# Shaping a minibinder against a Coprothermobacter YbjN domain protein

The surface this binder covers on its target, a YbjN domain-containing protein from Coprothermobacter, combines a helix bearing acidic and nonpolar side chains with neighbouring strands and loops. The binder has 63 residues and two helices, and makes most of its starting contacts through the first. Nothing here is measured in a lab: structures and outcomes alike are computed.

Target sequence: MVTPGIINEYLRILNLQFQFNGFQWDIPFHQDNVEINLVLTLSRDFLRFEVPLMAEEKVSSELLNQLFEMNYRIAMAKFAMADDGMVRLVCDFPTVNMSFEEFQVSMQIVVSAAFDFIPQIRAIKAKPIGFEIPKNPKNQIM

Starting binder: NLTREETINTRLRILAKAKAVLLDYKASGEMDPEDADFEIAQVEDAQDYMRALRAEVREENAQ

The two are predicted to dock like this:
Amino acid sequence: MVTPGIINEYLRILNLQFQFNGFQWDIPFHQDNVEINLVLTLSRDFLRFEVPLMAEEKVSSELLNQLFEMNYRIAMAKFAMADDGMVRLVCDFPTVNMSFEEFQVSMQIVVSAAFDFIPQIRAIKAKPIGFEIPKNPKNQIM
Amino acid sequence: NLTREETINTRLRILAKAKAVLLDYKASGEMDPEDADFEIAQVEDAQDYMRALRAEVREENAQ
């Protein structure tokens, strides 16, 4: 049976800084000037991995459509609207006989996906009129 | 450190366990059957993708 003590041990073996409040873990990650906060929630059958991405009020209709398309293409992870007004990446991983190896791989899946999707999401928000003129053989001057 | 194939096999074990839990939820009525079927199909799609990737890795390793 997976317990909070086992999760704490696994996080310490991975040498990760975290805060645990009695029911959720907060684990910050930094990569290439991108910051994420991974939230773990333990239940009977699943360990839930969540990454908050952006506030709901910052989500345009176009971005929302792109998130729905990504949900169709992502097999294990989903973008979801949480009760706290945040858009999140959510993955649930089974706790039954969970090994350290399975915990480590689960962590890698979610964290890698979050860092892969954040640049794509930022590109959508940064380009409200997003097209590029095709390049010609010489340097373009705009 | 795990090889690419070992990582894929670990992911397949995780997916198999997730599917087993969803099947139990459907059988017990803890989850609406249509919702359970949708989630199970998502897991099965992920398993198919992982099995295809494993075949590619095995072919590369055999060369």

Each round edits the binder and compares the result with the baseline, the best design so far.

## 1. Arg13 and Glu30

With tyrosine in place of both Arg13, in the first helix, and Glu30, in the connecting loop, the interface is plausibly less stable. In the baseline, Arg13 forms salt bridges with the target's Glu101 and Glu102, and Glu30 with its Arg44. The variant has no reliable pose. Neutral tyrosine cannot replace these charge pairs, though either edit could be responsible. Both are dropped.

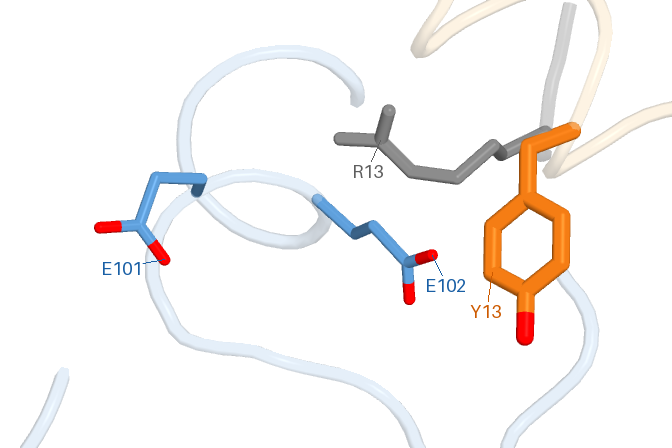
Tyrosine in place of Arg13 near the target's Glu101 and Glu102, with the old side chain gray, the new one orange and target residues blue. These views use one predicted model apiece and draw its polar contacts as dashes; the discussion ignores those that don't recur across predictions.

## 2. Ala18 and Val21

Introducing serine in place of Ala18 and isoleucine in place of Val21, both in the first helix, is predicted to raise binding. Ala18 rests on the target's Pro94, whereas serine only grazes Phe46, Asp92 and Pro94. Isoleucine keeps valine's contacts with the target's Asp45 and Phe46 and also reaches Pro94. Its extra carbon may fill the space better, but the edits are not tested apart. Both enter the baseline.

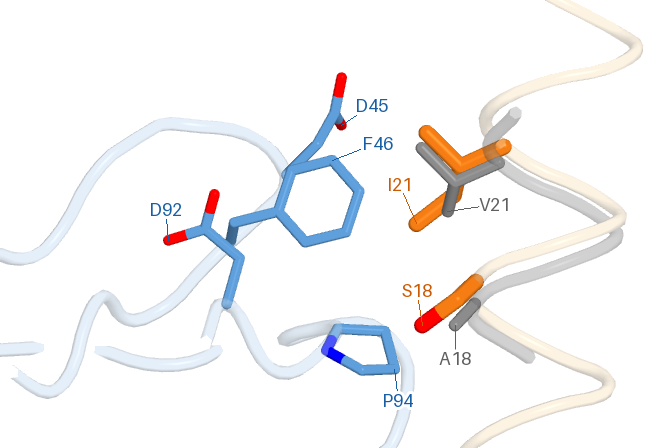
Serine in place of Ala18 and isoleucine in place of Val21, with the target's Asp45, Phe46, Asp92 and Pro94.

## 3. Met50

With phenylalanine in place of Met50, in the second helix, predicted affinity probably stays level with the baseline. Methionine just brushes the target's Ala75, while the ring lies against both Ala75 and Met76. Meanwhile, the binder's Thr10 loses its hydrogen bond to the target's Glu101, perhaps offsetting the added packing. Met50 stays.

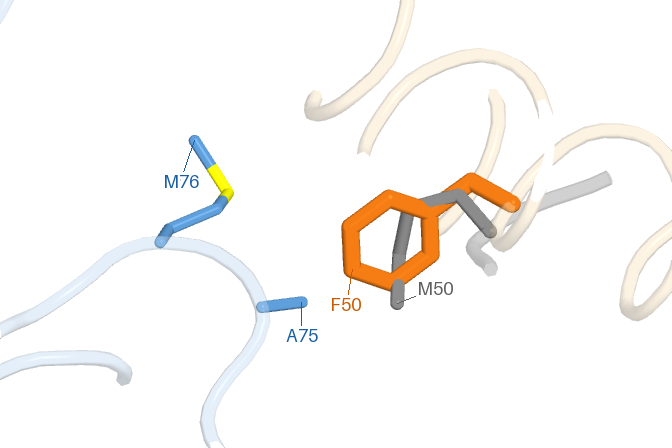
Phenylalanine in place of Met50, beside the target's Ala75 and Met76.

## 4. Lys17 and Ala46

Judged against the baseline, tyrosine in place of Lys17 and glycine in place of Ala46 confer greatly diminished predicted binding. Lys17, in the first helix, lies along the target's Pro94 and Val96, hydrogen-bonds to the backbone of Val96 and Asn97, and pairs with Glu102. Ala46, in the second, only skims the target's Met76.

No dependable pose emerges for the variant. Losing lysine's network is a likely cause, but glycine can also destabilize a helix. Neither edit is kept.

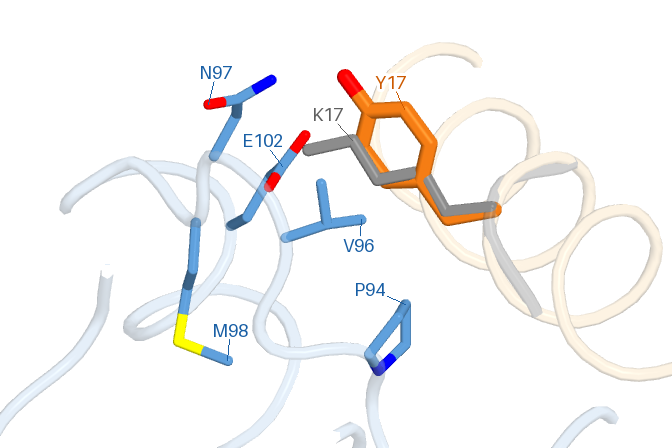
Tyrosine in place of Lys17, laid onto the earlier design's pose, with the target's Pro94, Val96, Asn97, Met98 and Glu102.

## 5. Tyr25 and Ala62

With methionine in place of Tyr25 and arginine in place of Ala62, the modelled complex shows impaired binding. Tyr25, late in the first helix, hydrogen-bonds to the target's Asp45 and packs against Asp45 and Phe46. Methionine, lacking both ring and hydroxyl, hardly reaches Asp45. Position 62, at the end of the second helix, has no steady contact before or after, so position 25 is the likelier cause. The baseline stands.

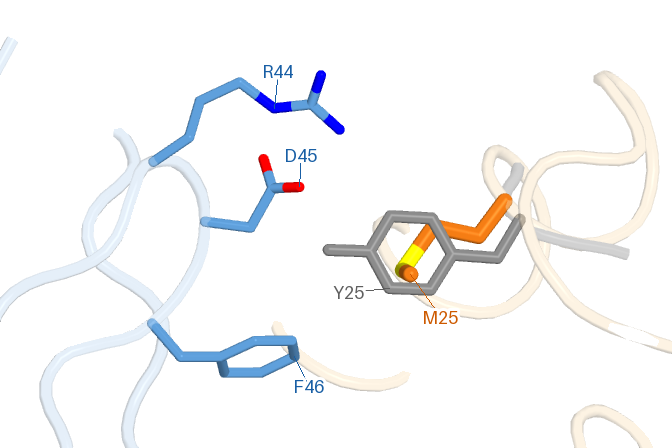
Methionine in place of Tyr25, near the target's Arg44, Asp45 and Phe46.

## 6. Tyr25

For glutamate in place of Tyr25, the computed verdict is a large loss. The variant cannot be placed on the target with confidence. Glutamate removes the ring that meets the target's Phe46 and would put a negative charge near its Asp45, so lost packing and repulsion may both contribute. This single edit shows that position 25 matters in its own right, and tyrosine stays.

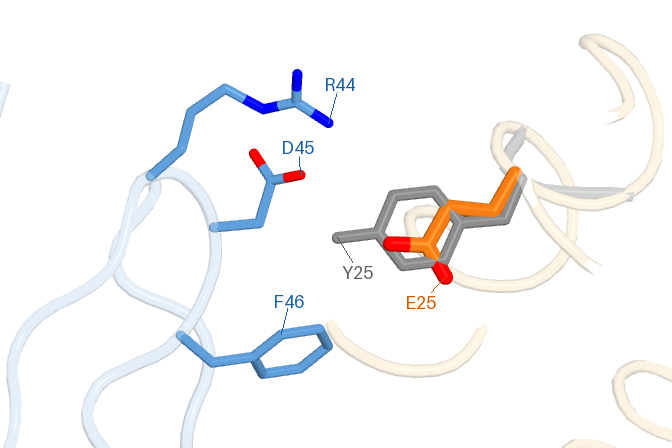
Glutamate in place of Tyr25, laid onto the earlier design's pose, with the target's Arg44, Asp45 and Phe46.

## 7. Arg11

With threonine in place of Arg11, in the first helix, the interface is plausibly more stable. In the baseline, arginine hydrogen-bonds to the backbone of the target's Ala75 and lies across Met76, Val105 and Ile109. Threonine keeps only Met76, and the binder's Ile14 loses its own contact with that residue.

The contacts alone do not explain the gain. One possibility is that a long, charged side chain is costly to hold against this nonpolar patch. Thr11 joins the baseline.

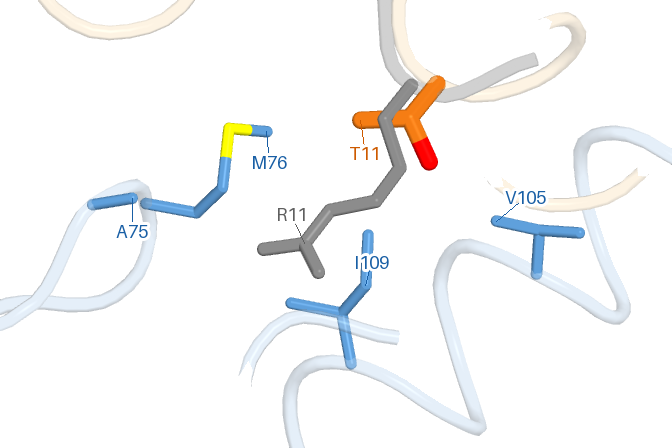
Threonine in place of Arg11, with the target's Ala75, Met76, Val105 and Ile109.

## 8. Ser18

Introducing leucine in place of Ser18 is expected to lower binding. Serine lightly touches the target's Phe46 and Pro94, while leucine presses on Phe46. Elsewhere, the binder's Phe38 and Gln42 gain contacts with the target's Tyr72, and Gln42 with Ala75. However, Thr10 and Arg13 lose their polar links to the target's Glu101, and Thr11 leaves Met76. The added bulk seems to shift the binder, so serine is retained.

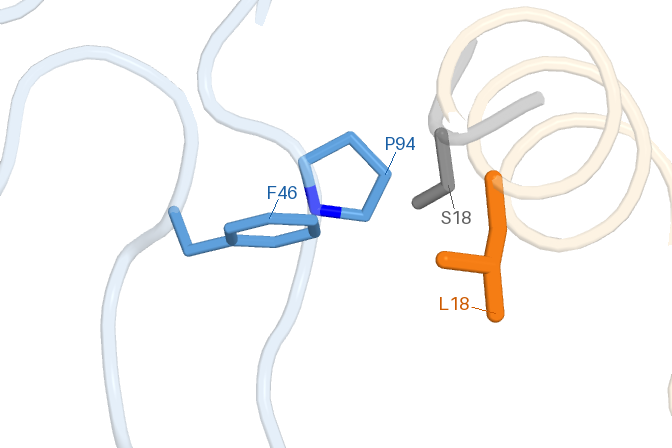
Leucine in place of Ser18, beside the target's Phe46 and Pro94.

## 9. Thr7

With serine in place of Thr7, early in the first helix, predicted affinity probably matches the baseline. Threonine sits against the target's Val105, which serine, a methyl group smaller, scarcely reaches. The binder's Thr10 and Arg13 also lose contact with the target's Glu101, and Glu30 comes near the like-charged Asp45. These changes appear tolerable here, but bring no gain, and Thr7 remains.

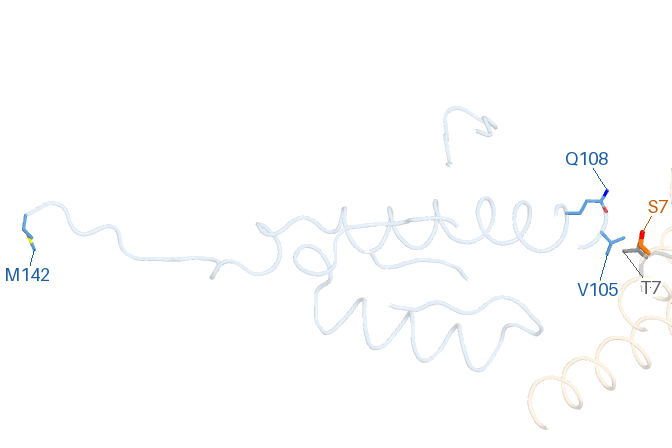
Serine in place of Thr7, with the target's Val105, Gln108 and Met142.

## 10. Thr10

Relative to the baseline, serine in place of Thr10, in the first helix, confers much weaker predicted binding. Both side chains touch and hydrogen-bond to the target's Glu101, but only threonine also packs against Glu102 and Val105. Because the hydrogen bond survives, the loss points to the packing supplied by threonine's methyl group. The edit is discarded.

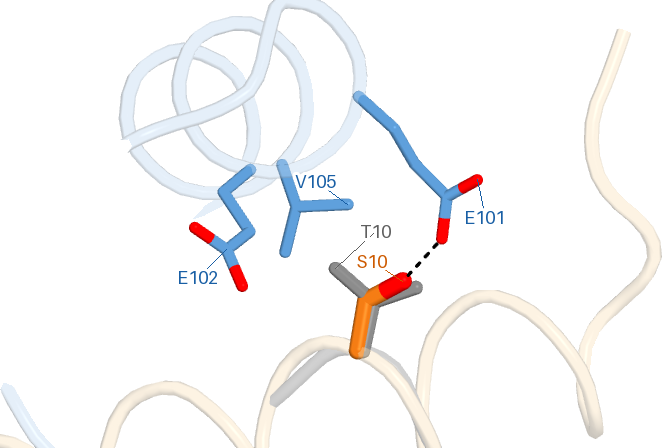
Serine in place of Thr10, facing the target's Glu101, Glu102 and Val105.

## 11. Thr10 and Ala46

With isoleucine in place of Thr10 and aspartate in place of Ala46, the modelled complex shows improved binding. Isoleucine gives up the hydrogen bond but still covers the target's Glu101, Glu102 and Val105, consistent with packing being what counts here. Where alanine only grazes the target's Ala75 and Met76, aspartate packs against both and hydrogen-bonds to the Met76 backbone.

The gain comes even though the binder's Leu2 and Arg13 let go of the target's Glu101 and Glu30 approaches its Asp45. Neither edit can be credited alone, and both carry forward.

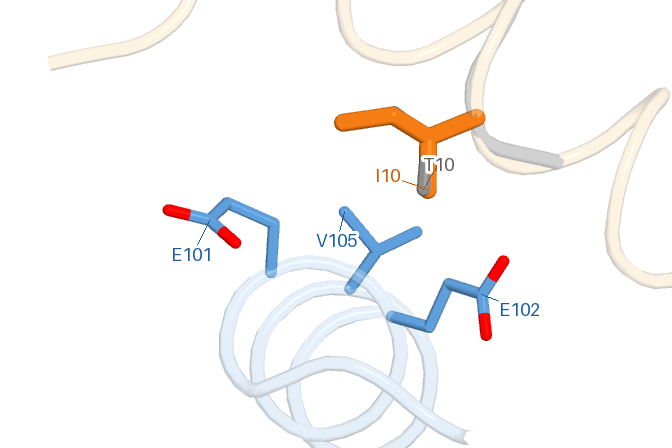
Isoleucine in place of Thr10, facing the target's Glu101, Glu102 and Val105.

## 12. Lys17 and Tyr25

For arginine in place of Lys17 and methionine in place of Tyr25, the computed verdict is a heavy loss. Arginine preserves lysine's contacts except the hydrogen bond to the target's Asn97 backbone. Methionine loses tyrosine's hydrogen bond and merely brushes the target's Asp45 and Phe46. New packing by the binder's Ser18 on the target's Pro94, and Ile21 on Val96, does not compensate. The drop exceeds that of round 5, hinting that arginine adds a cost, although the baselines differ. Both edits are dropped.

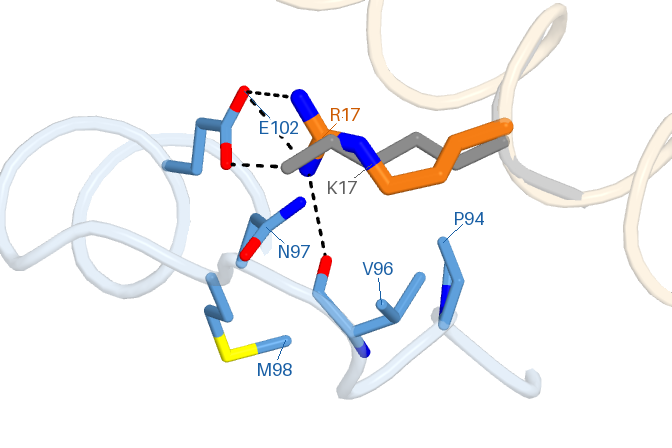
Arginine in place of Lys17, with the target's Pro94, Val96, Asn97, Met98 and Glu102.

## 13. Leu2 and Tyr25

With isoleucine in place of Leu2 and phenylalanine in place of Tyr25, the interface is plausibly far less stable. Position 2, in the binder's opening loop, stays peripheral, with faint contact to the target's Val105 before and to Gln104 and Val105 after. Phenylalanine still packs against the target's Asp45 and Phe46 but cannot form the hydrogen bond. That implicates tyrosine's hydroxyl, without clearing the other edit. The baseline is unchanged.

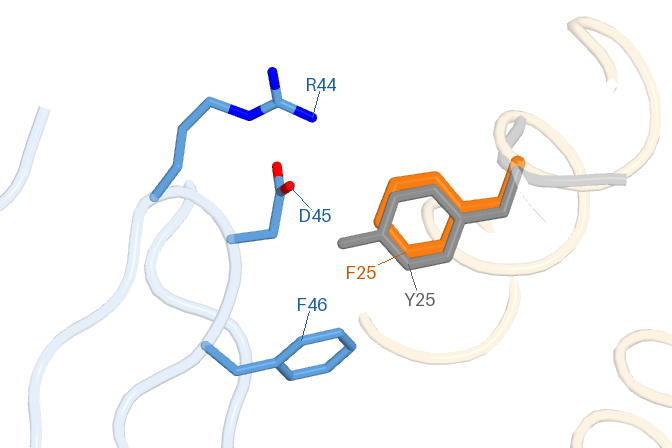
Phenylalanine in place of Tyr25, near the target's Arg44, Asp45 and Phe46.

## 14. Ile14

Introducing tryptophan in place of Ile14, midway along the first helix, is predicted to lower binding sharply. Isoleucine fits against the target's Phe93, Pro94 and Glu102. Tryptophan touches these as well as Val105, Ser106 and Ile109, so lost contacts do not explain the result. The large, rigid ring may be too bulky to seat comfortably. Ile14 is kept.

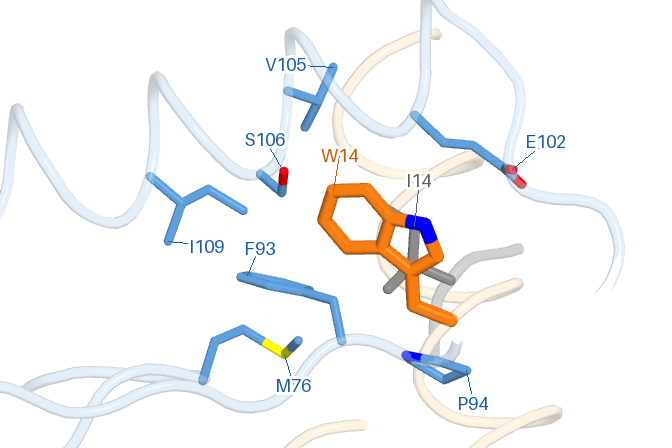
Tryptophan in place of Ile14, with the target's Met76, Phe93, Pro94, Glu102, Val105, Ser106 and Ile109.

## 15. Ile10 and Thr11

With tyrosine in place of Ile10 and phenylalanine in place of Thr11, predicted affinity probably sinks far below the baseline. Tyrosine trades contact with the target's Glu101 for Ile109, and hydrogen-bonds to Ser106 and the Glu102 backbone. Phenylalanine keeps the target's Met76 and adds Ile109. The binder's Leu2 and Ile14 gain packing, but Thr7 leaves the target's Val105 and Ile14 leaves Glu102. Two adjacent rings may crowd the helix out of its seat. Neither is adopted.

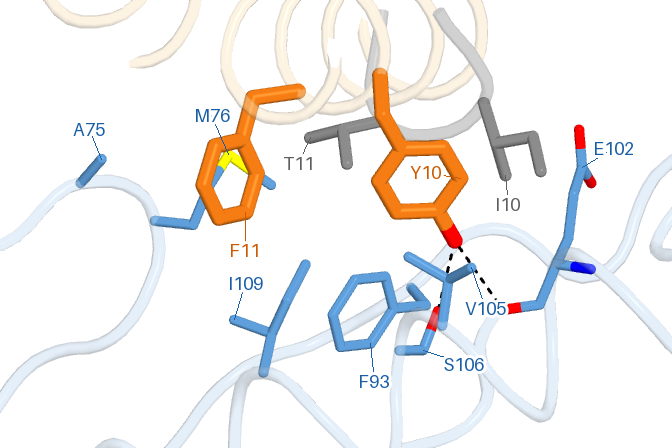
Tyrosine in place of Ile10 and phenylalanine in place of Thr11, with the target's Ala75, Met76, Phe93, Glu102, Val105, Ser106 and Ile109.

## 16. Ile21 and Asp46

Judged against the baseline, tyrosine in place of Ile21 and methionine in place of Asp46 confer much poorer predicted binding. Tyrosine retains contact with the target's Asp45, Phe46 and Pro94, and adds packing and a backbone hydrogen bond at Val96. Methionine still meets the target's Ala75 and Met76 but loses aspartate's hydrogen bond. That loss, crowding at position 21, or both could be responsible. The edits are set aside.

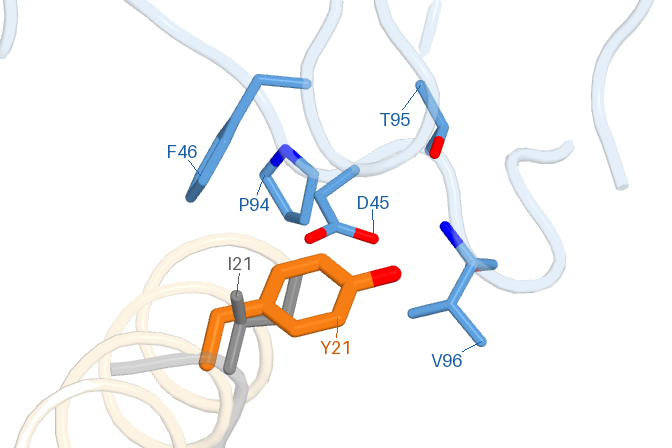
Tyrosine in place of Ile21, with the target's Asp45, Phe46, Pro94, Thr95 and Val96.

## What this target wants from a binder

The best design is the one from round 11, carrying Ile10, Thr11, Ser18, Ile21 and Asp46. Its interface is modelled with confidence, and its predicted binding is far better than the starting design's.

Final binder: NLTREETINITLRILAKSKAILLDYKASGEMDPEDADFEIAQVEDDQDYMRALRAEVREENAQ

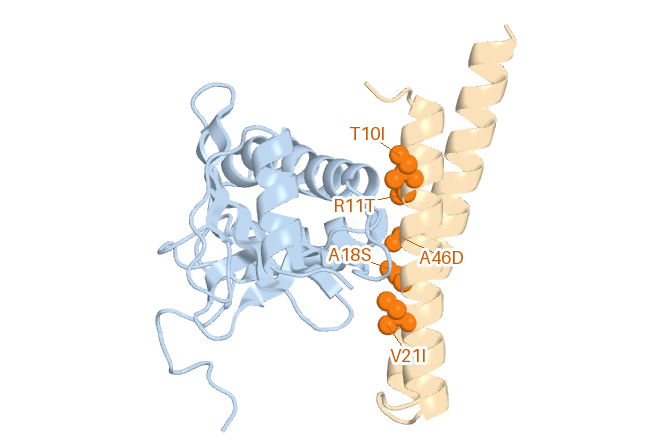
The whole final complex, with the target pale blue, the binder pale orange and side chains that differ from the start as orange spheres.

The predictions favor compact, branched side chains along the binder's first helix: isoleucine at 10 against the target's Glu101, Glu102 and Val105, at 14 against Phe93 and Pro94, and at 21 against Asp45, Phe46 and Pro94. They prefer threonine to arginine at 11, beside the target's Met76, and a small residue at 18.

Among the binder's polar residues, they favor keeping Lys17 for the target's Glu102 and the backbone of Val96 and Asn97, and Tyr25 for Asp45 and Phe46. The salt bridges from Arg13 to the target's Glu102 and from Glu30 to its Arg44, and the hydrogen bond from Asp46 to its Met76 backbone, also look worth preserving, though these positions change only in paired edits.

The predictions disfavor serine at 10, leucine at 18, tryptophan at 14 and glutamate at 25. Less certainly, they argue against other replacements for Tyr25 and against aromatic rings at 10, 11 and 21. On this surface, a close fit appears to count for more than added contacts.